# Shaping a nanobody against a Devosia DUF6894 protein

The target, a DUF6894 domain-containing protein from Devosia (possibly a single domain of it): MPRYFFHVVNGEFLPDAEGMEIDALDRVKAEAIRVAGEMIRDQGFKLWQTGRYDMYVVDEQNRTQLKLSFEAEDLTGELSGEPDTAMKGTG

The starting nanobody: QLQLVESGGGLVQAGGSLRLSCTASGSIYNAGWFRQGPGKEREFVASISWSSGSTYYVDSVKGRFTISRDNAKNTLYLQMNSLKSEDTAVYYCAAAPTAAAGYYNHWGKGTRVTVSS

Computed backbone of the complex, before any changes:
């Protein structure tokens, strides 16, 4: 049964040394989503600080099969559709 | 509730050796060592699969550092040989109690390693 490794980069490299045996690509994708969601939830504010979470799903031949990415950008300092009053306190 | 406690840090001259230990209070799935040098971001050093013993190392420590585990003592080790000044950092033990609970979601408080020339 194929084994896949779910490595993460979110400001730092977080390798998966254990891996998981999964026999269908759709189930690999589901597992990637589940693990990434749990990690992002558990790491709290970190995604706002790093701006980017990347998961690389790698096979036993060290070939990247899937990449799952999340981005966060804090736009509170920009006035994209916001009233100017939201920014008056900074000056 | 997984608790991780590091020990073994200290002051050592370049070329010397230290052995770090990390005792875990519960089940481990992935385990590893990370380090944070002065003014630097935390970086990966080494990791080990608890079930298979398979390892990863950052390139800068390959051939000099060895990660290992002792299942009976529920303890993770890092043998650090041929230490260099750039190895100076606080070393953190990290672990995941299950693959599904998010990787490295438990962290120790760290143990300081200072390598002097």
């Amino acid at each position: 049964m194929p084994r896949y490794f779910f490595h993460v980069v979110n400001g730092e490299f977080l390798p998966d040394a254990e891996g998981m045996e999964i026999d269908a690509l759709d189930r690999v994708k589901a597992e990637a989503i589940r693990v990434a969601g749990e990690m992002i939830r558990d790491q709290g504010f970190k995604l706002w600080q790093t701006g980017r979470y990347d998961m690389y799903v790698v096979d036993e031949q060290n070939r990247t099969q899937l990449k799952l990415s999340f981005e966060a950008e804090d736009l509170t300092g920009e006035l994209s559709g916001e009233p100017d009053t939201a920014m008056k306190g900074t000056g | 509730q997984l608790q991780l406690v590091e020990s073994g840090g200290g002051l050592v001259q370049a070329g010397g050796s230290l052995r770090l230990s990390c005792t875990a209070s519960g089940s481990i799935y992935n385990a590893g060592w990370f380090r944070q040098g002065p003014g630097k971001e935390r970086e990966f050093v080494a990791s080990i699969s608890w079930s298979s013993g398979s390892t990863y190392y950052v390139d800068s420590v390959k051939g000099r550092f060895t990660i290992s585990r002792d299942n009976a003592k529920n303890t993770l080790y890092l043998q650090m040989n041929s230490l260099k000044s750039e190895d100076t950092a606080v070393y953190y033990c990290a672990a995941a109690p299950t693959a599904a609970a998010g990787y490295y979601n438990h962290w120790g408080k760290g143990t300081r390693v200072t390598v002097s020339s």

The site centred on a target loop running from E12 to M20. Beside it lay a strand carrying F5, F6, H7 and V8, and a helical surface where nonpolar V35 and M39 sat among charged E31, R34, E38 and D42. Numbering is sequential along each chain and follows no antibody scheme.

Every structure and outcome here was computed, with nothing measured in a laboratory. Each variant carried substitutions in the binder and was compared with its parent, the best design up to that point.

## 1. S49Y, Y103W and Y104A

Binder S49 lay against target A17 and hydrogen-bonded to E18. Y103 rested on target M39, while Y104 covered target L14 and P15 and bonded to the P15 backbone. In the prediction, these changes seemed to hurt badly. No reliable pose emerged, perhaps because position 49 was crowded or the ring at 104 was missed.

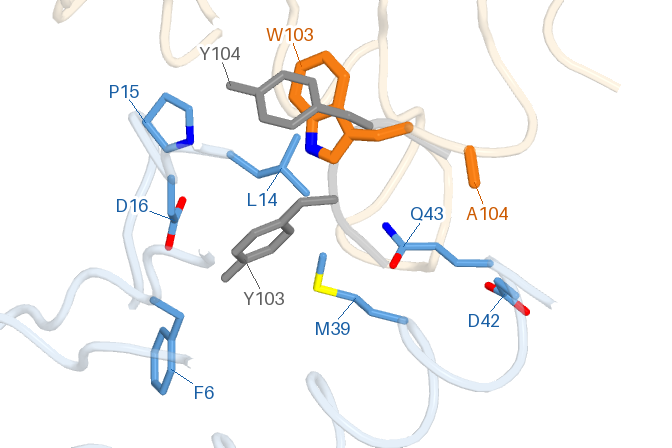
Y103W and Y104A on the parent's pose near target L14, P15 and M39, with old side chains gray, new ones orange and target residues blue. Dashes in these pictures mark polar contacts in a single prediction; the text goes by what most predictions agree on, which may be fewer bonds.

## 2. N30I and A100E

Binder N30 hydrogen-bonded to target D16 and the backbone of A17 and E18, while A100 grazed target R34. The modelled interface was plausibly far less stable, and its geometry was uncertain. Isoleucine cannot make the side-chain hydrogen bonds of asparagine, a likely cost, although the glutamate may have contributed.

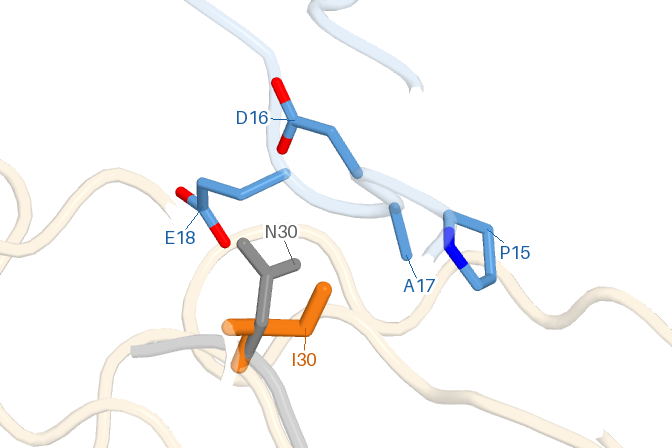
N30I on the parent's pose, beside target D16, A17 and E18.

## 3. S49Y and Y56Q

Binder S49 contacted target A17 and E18, and Y56 lay across target H7, P15 and A17, hydrogen-bonding to H7. The predicted complex was likely much looser than the parent's. The binder could not be placed with confidence, and either added bulk at 49 or lost aromatic packing at 56 could have been responsible.

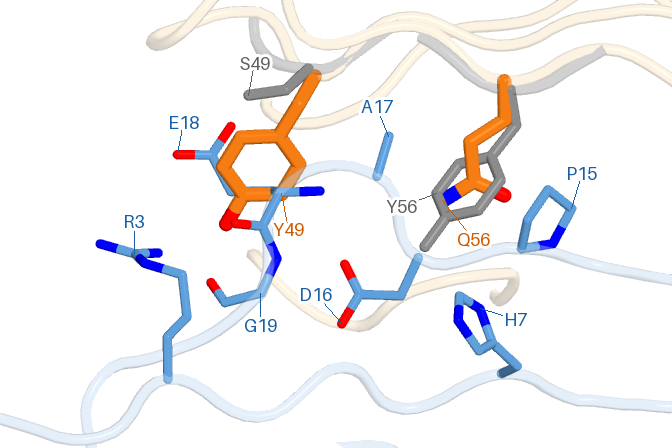
Y56Q and S49Y on the parent's pose, near target H7, P15, A17 and E18.

## 4. Y103P and Y104F

These two binder tyrosines touched target M39 and the L14–P15 pair, respectively. The variant's predicted grip loosened sharply, leaving no dependable contacts to inspect. Phenylalanine kept a ring but lacked the hydroxyl that probably bonded to the target backbone, and proline may have distorted the binder loop.

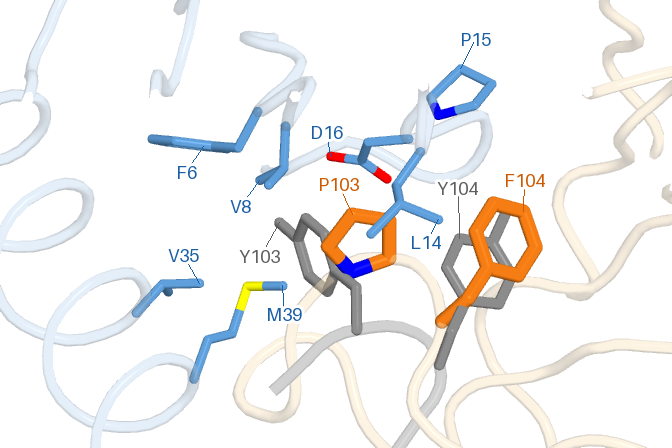
Y103P and Y104F near target L14, P15 and M39.

## 5. N30G and Y104S

Both binder residues hydrogen-bonded to the target loop, N30 along D16 to E18 and Y104 at P15. The substitutions seemed to do great harm to predicted binding, and the pose was unresolved. Shortening both side chains probably removed two anchors at once.

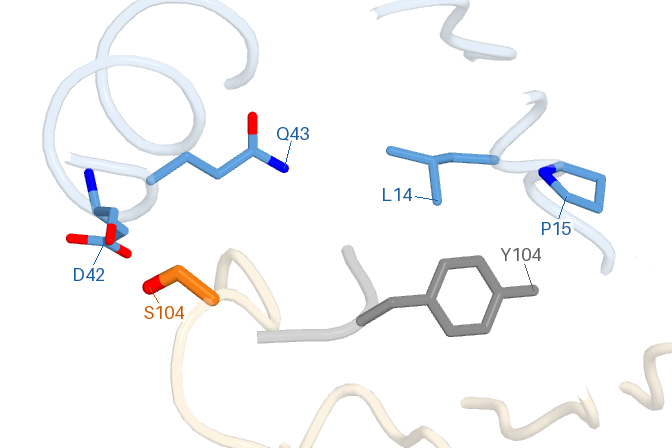
Y104S on the parent's pose, beside target L14 and P15.

## 6. S49G and G102P

Binder S49 touched target A17 and bonded to E18, whereas G102 only brushed target M39. The computed interface was plausibly more stable, and this variant became the parent.

P102 nestled against target F6, V8, D16 and M39. G49 made little contact and binder S51 lost a hydrogen bond to target E18, but S52 gained bonds to that residue and Y29 gained one to the target G19 backbone. Proline may have filled a largely nonpolar hollow while glycine let its neighbours resettle, though their contributions could not be separated.

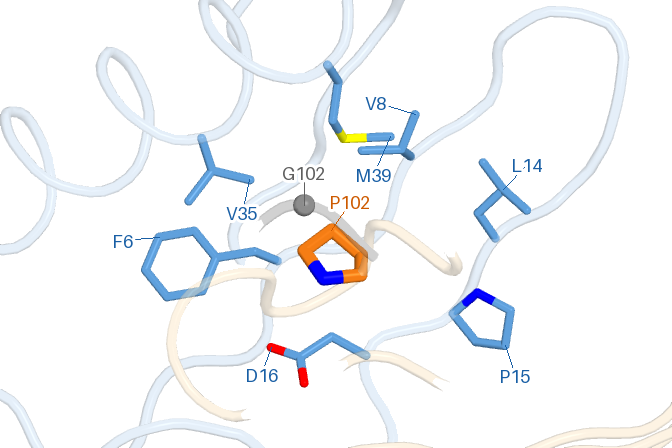
G102P near target F6, V8, D16 and M39, with the old binder laid onto the new pose.

## 7. S47R and G49Y

Binder S47 skimmed target P15 and A17, and G49 skimmed A17 and E18. The modelled hold on the target became far weaker, with no trustworthy pose. Light contact need not mean spare room, and these large side chains may have obstructed the target loop.

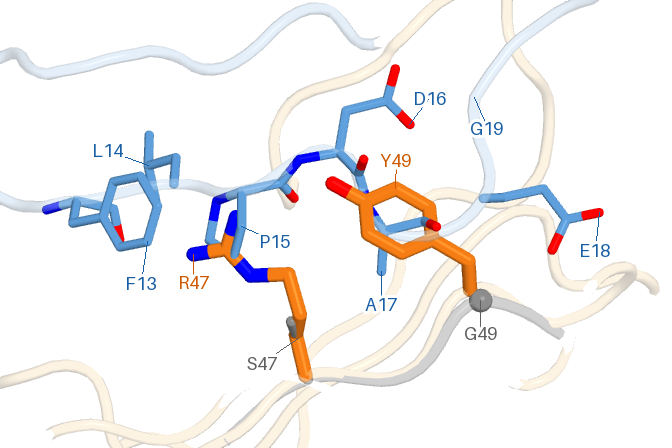
G49Y and S47R on the parent's pose, near target P15, A17 and E18.

## 8. G49A and Y104H

Binder G49 sat lightly against target A17 and E18, while Y104 held target L14 and P15. The pair seemed to hurt predicted binding severely, and no clear arrangement emerged. Histidine may have been too short to replace tyrosine, or even a methyl group at 49 may have been unwelcome.

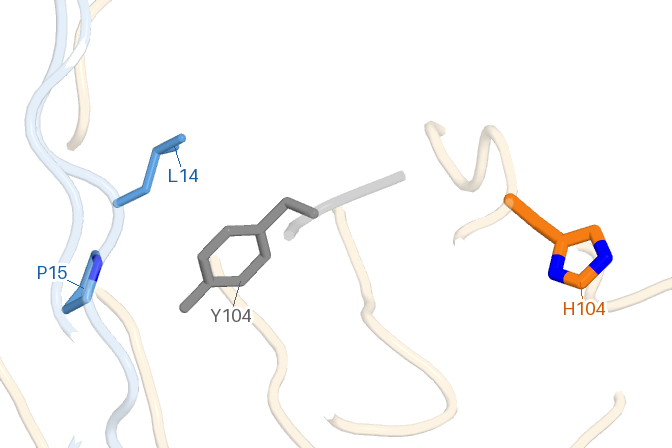
Y104H on the parent's pose, beside target L14 and P15.

## 9. G49M and P102W

Binder G49 scarcely met target A17 and E18, whereas P102 pressed on target F6, V8, D16 and M39. The predicted interface was plausibly much less stable. Its contacts could not be read reliably, but both replacements were far larger and may have overfilled their spaces.

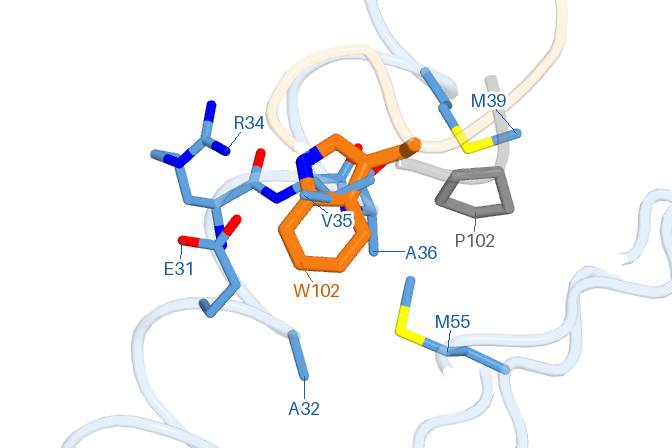
P102W on the parent's pose, near target R34, V35 and M39.

## 10. Y29H and G49E

Binder Y29 leaned on target E18 and bonded to the backbone of G19 and M20, with G49 just reaching A17 and E18. The computed complex was likely far looser than the parent's and lacked a convincing pose. Glutamate near target E18 could have added charge repulsion to crowding, while histidine may have lost the tyrosine's bonds.

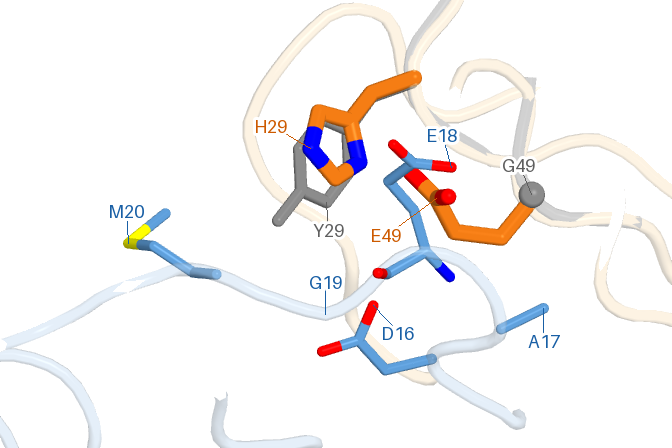
Y29H and G49E on the parent's pose, near target E18, G19 and M20.

## 11. A101L and P102I

Binder A101 brushed target D16 and V35, and P102 sat against F6, V8, D16 and M39 of the target. The predicted grip neither tightened nor loosened appreciably, so the parent stayed.

I102 packed against target F6, D16 and V35, L101 only grazed R34 and E38, and binder A99 lost its backbone bond to target R34. This suggested that another moderately sized nonpolar residue could serve at 102.

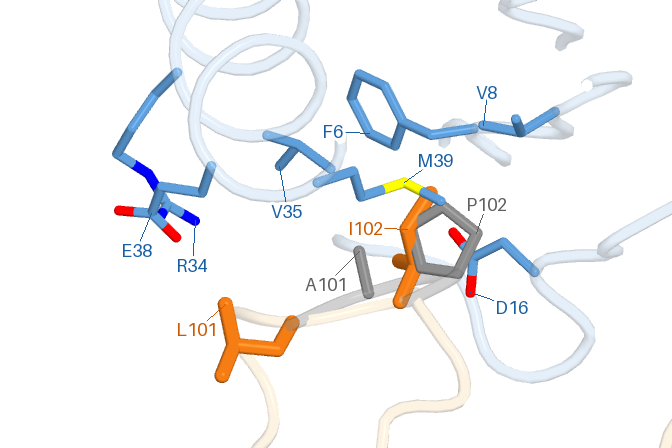
P102I and A101L among target F6, D16, R34, V35 and E38.

## 12. Y103F and Y104W

In this parent, binder Y103 touched target M39 and D42, and Y104 still held L14 and P15. The changes seemed to hurt in the prediction.

F103 lay against target E38 and M39, while W104 kept both the packing and the bond to the target P15 backbone, presumably through its ring NH. Binder A99 lost its bond to target R34, but that had also happened in variant 11 without evident cost. The contacts did not clearly explain the decline.

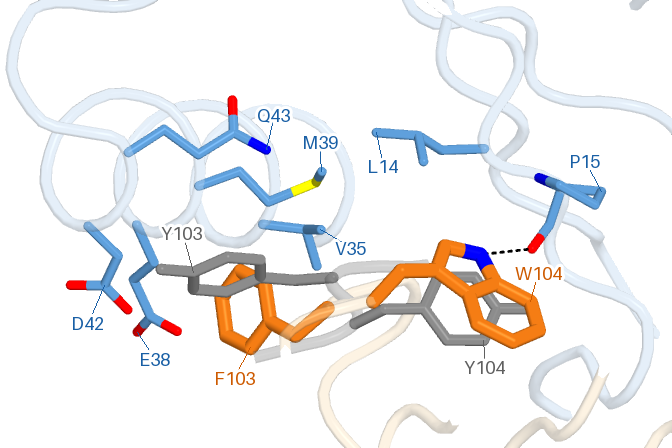
Y103F and Y104W near target L14, P15, E38 and M39.

## 13. S47W and A101W

Both binder residues made only glancing contacts, S47 with target P15 and A17, and A101 with target D16 and V35. The modelled interface was plausibly far less stable, and the binder found no dependable placement. At least one position probably lacked room for tryptophan.

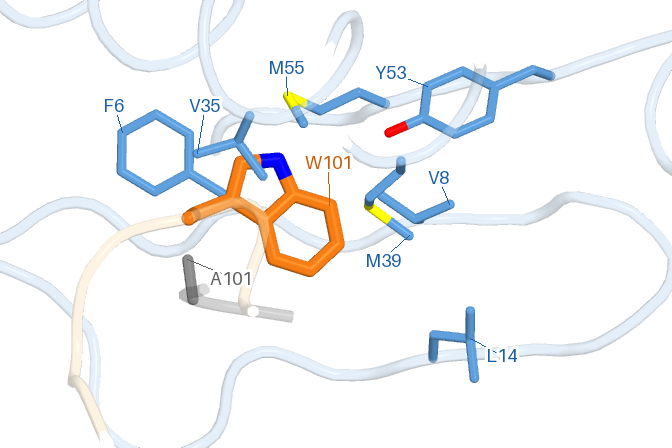
A101W on the parent's pose, near target F6, V8, V35 and M39.

## 14. S54R, A99R and Y103L

Binder S54 grazed target A17, the A99 backbone bonded to target R34, and Y103 rested on target M39 and D42. The predicted complex was likely tighter, and this variant became the parent.

R54 reached target F5, and L103 contacted target V8, D16 and M39. R99 lay along target F6 and M20 and formed salt bridges with D16 and E31, despite the nearby positive charge of R34. Binder P102 also gained contact with target D42. Charge pairing and broader packing may both have helped, but no substitution was tested alone.

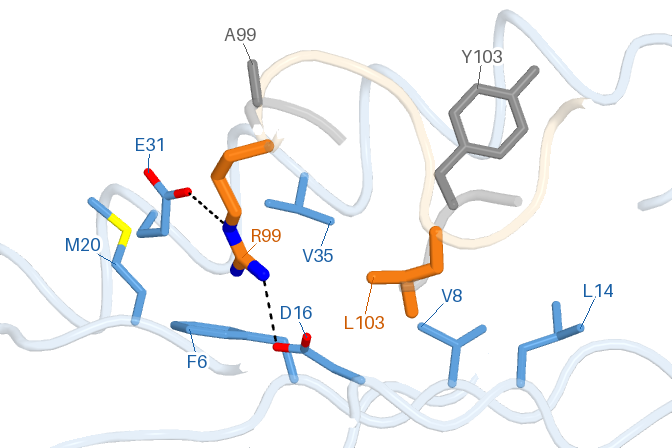
Y103L and A99R among target F6, V8, D16, M20 and E31.

## 15. N30K and S52L

Binder N30 bonded to target D16 and the backbone of A17 and E18, while S52 also bonded to E18. The computed grip slackened greatly, with no credible pose. Long lysine and nonpolar leucine probably could not reproduce those close polar contacts.

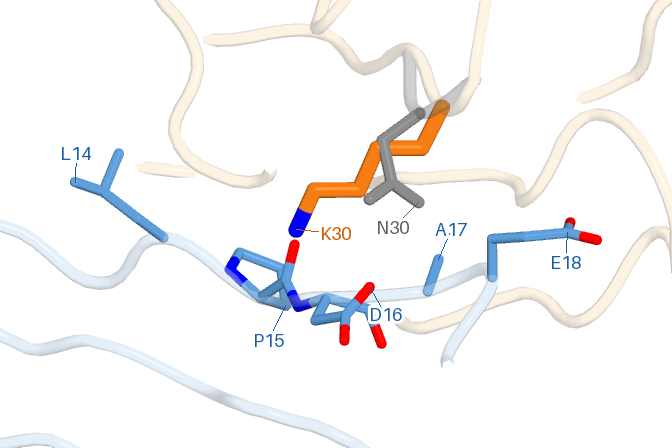
N30K on the parent's pose, beside target D16, A17 and E18.

## 16. Y29A and A100P

Binder Y29 touched target E18 and bonded to the G19 backbone, while A100 hardly reached target R34. The substitutions seemed to help predicted binding and were carried forward into the new parent.

P100 settled against target F6, M20, E31 and V35, whereas A29 only brushed E18. Binder N30 traded its earlier hydrogen bonds for one to the target P15 backbone and packing on A17, and S51 regained a bond to target E18. The proline's packing and rigidity may have outweighed the lost tyrosine contacts, or the smaller residue at 29 may itself have eased the fit.

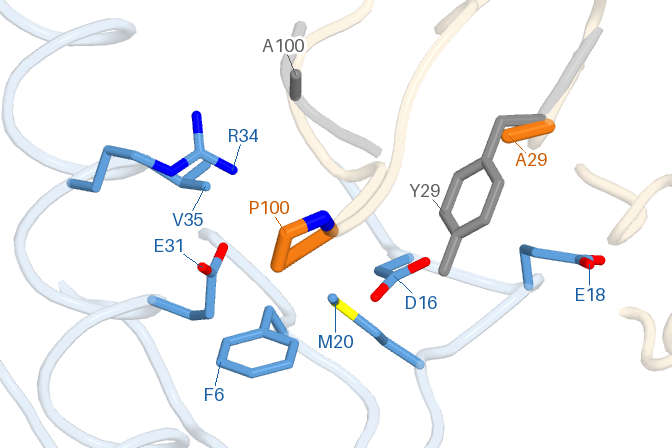
A100P and Y29A near target F6, E18, M20 and V35, with the old binder laid onto the new pose.

## 17. S51H and P100I

Binder S51 bonded to target E18 through both backbone and side chain, and P100 contacted target F6, M20, E31 and V35. The predicted interface was plausibly less stable.

H51 kept the bonds to target E18, but I100 only skimmed R34, V35 and E38. Binder N30 reverted to its earlier bonding pattern, and R99 lost packing against target E18. Since neither alanine nor isoleucine packed well at 100, proline's shape probably mattered more than nonpolar character alone.

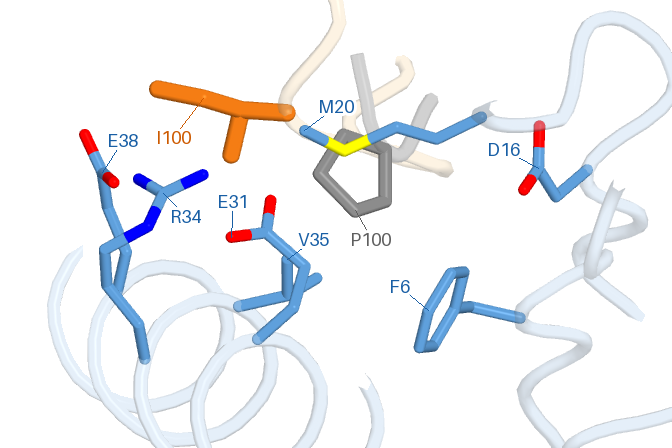
P100I near target F6, M20, R34, V35 and E38.

## 18. N30K and S51N

Binder N30 bonded to the target P15 backbone and lay against D16 and A17, while S51 bonded to target E18. The modelled complex was likely much looser than the parent's.

K30 formed a salt bridge with target D16 but gave up the backbone bond, and N51 kept its bonds to E18. Binder L103 gained contact with target D16, yet S52 and R99 lost packing on E18, and R99 lost its salt bridge there. The new charge pair apparently could not repay the disturbance around it.

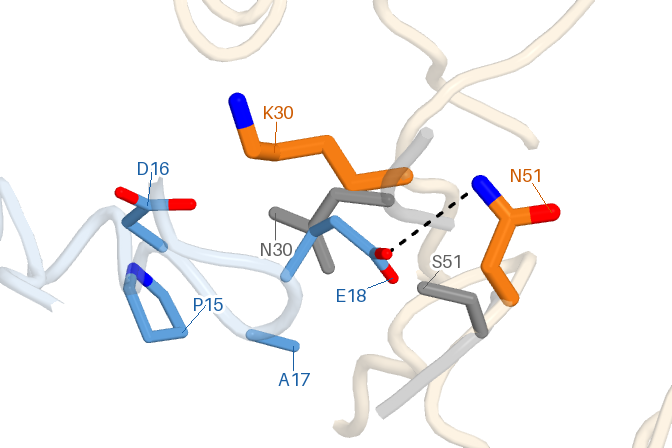
N30K and S51N beside target P15, D16, A17 and E18.

## The resulting design

Variant 16 was the best overall, with predicted binding far better than that of the starting nanobody. It combined S49G and G102P, then S54R, A99R and Y103L, and finally Y29A and A100P.

Its sequence: QLQLVESGGGLVQAGGSLRLSCTASGSIANAGWFRQGPGKEREFVASIGWSSGRTYYVDSVKGRFTISRDNAKNTLYLQMNSLKSEDTAVYYCAAAPTRPAPLYNHWGKGTRVTVSS

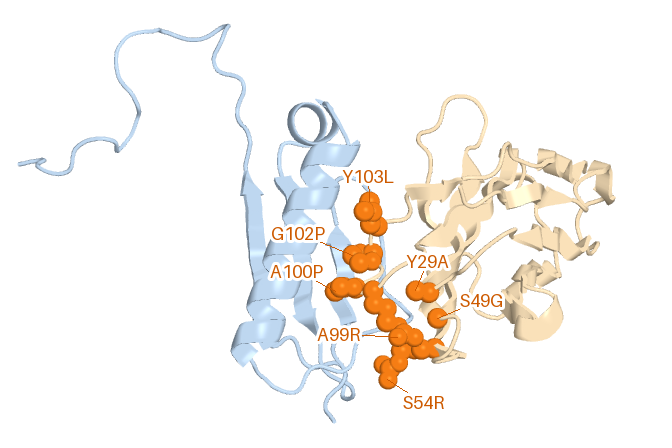
The whole final complex, with the target pale blue, the binder pale orange and side chains that differ from the start as orange spheres.

## What this target wants from a binder

The predictions favored compact polar residues and aromatic rings along the target loop. Binder N30 bonded to the target P15 backbone, while W50, S51 and S52 engaged E18. Y104, Y56, F34 and F44 together covered target F13 to P15, with the tyrosines adding hydrogen bonds. Every variant that replaced N30 or Y104 fared worse, although always alongside other substitutions.

Between the target's strand and helix, the favored designs used modest nonpolar side chains: prolines at binder 100 and 102 against target F6 and V35, and leucine at 103 against M39. Arginines suited binder 54, on target F5, and 99, which ended up paired with target E18 despite lying near R3.

The predictions argued against large residues at binder 47, anything but glycine or serine among those tried at 49, tryptophan at 101 or 102, and lysine at 30. Overall, they favored a close fit that preserved hydrogen bonding to the target loop while covering the nonpolar patch beside it.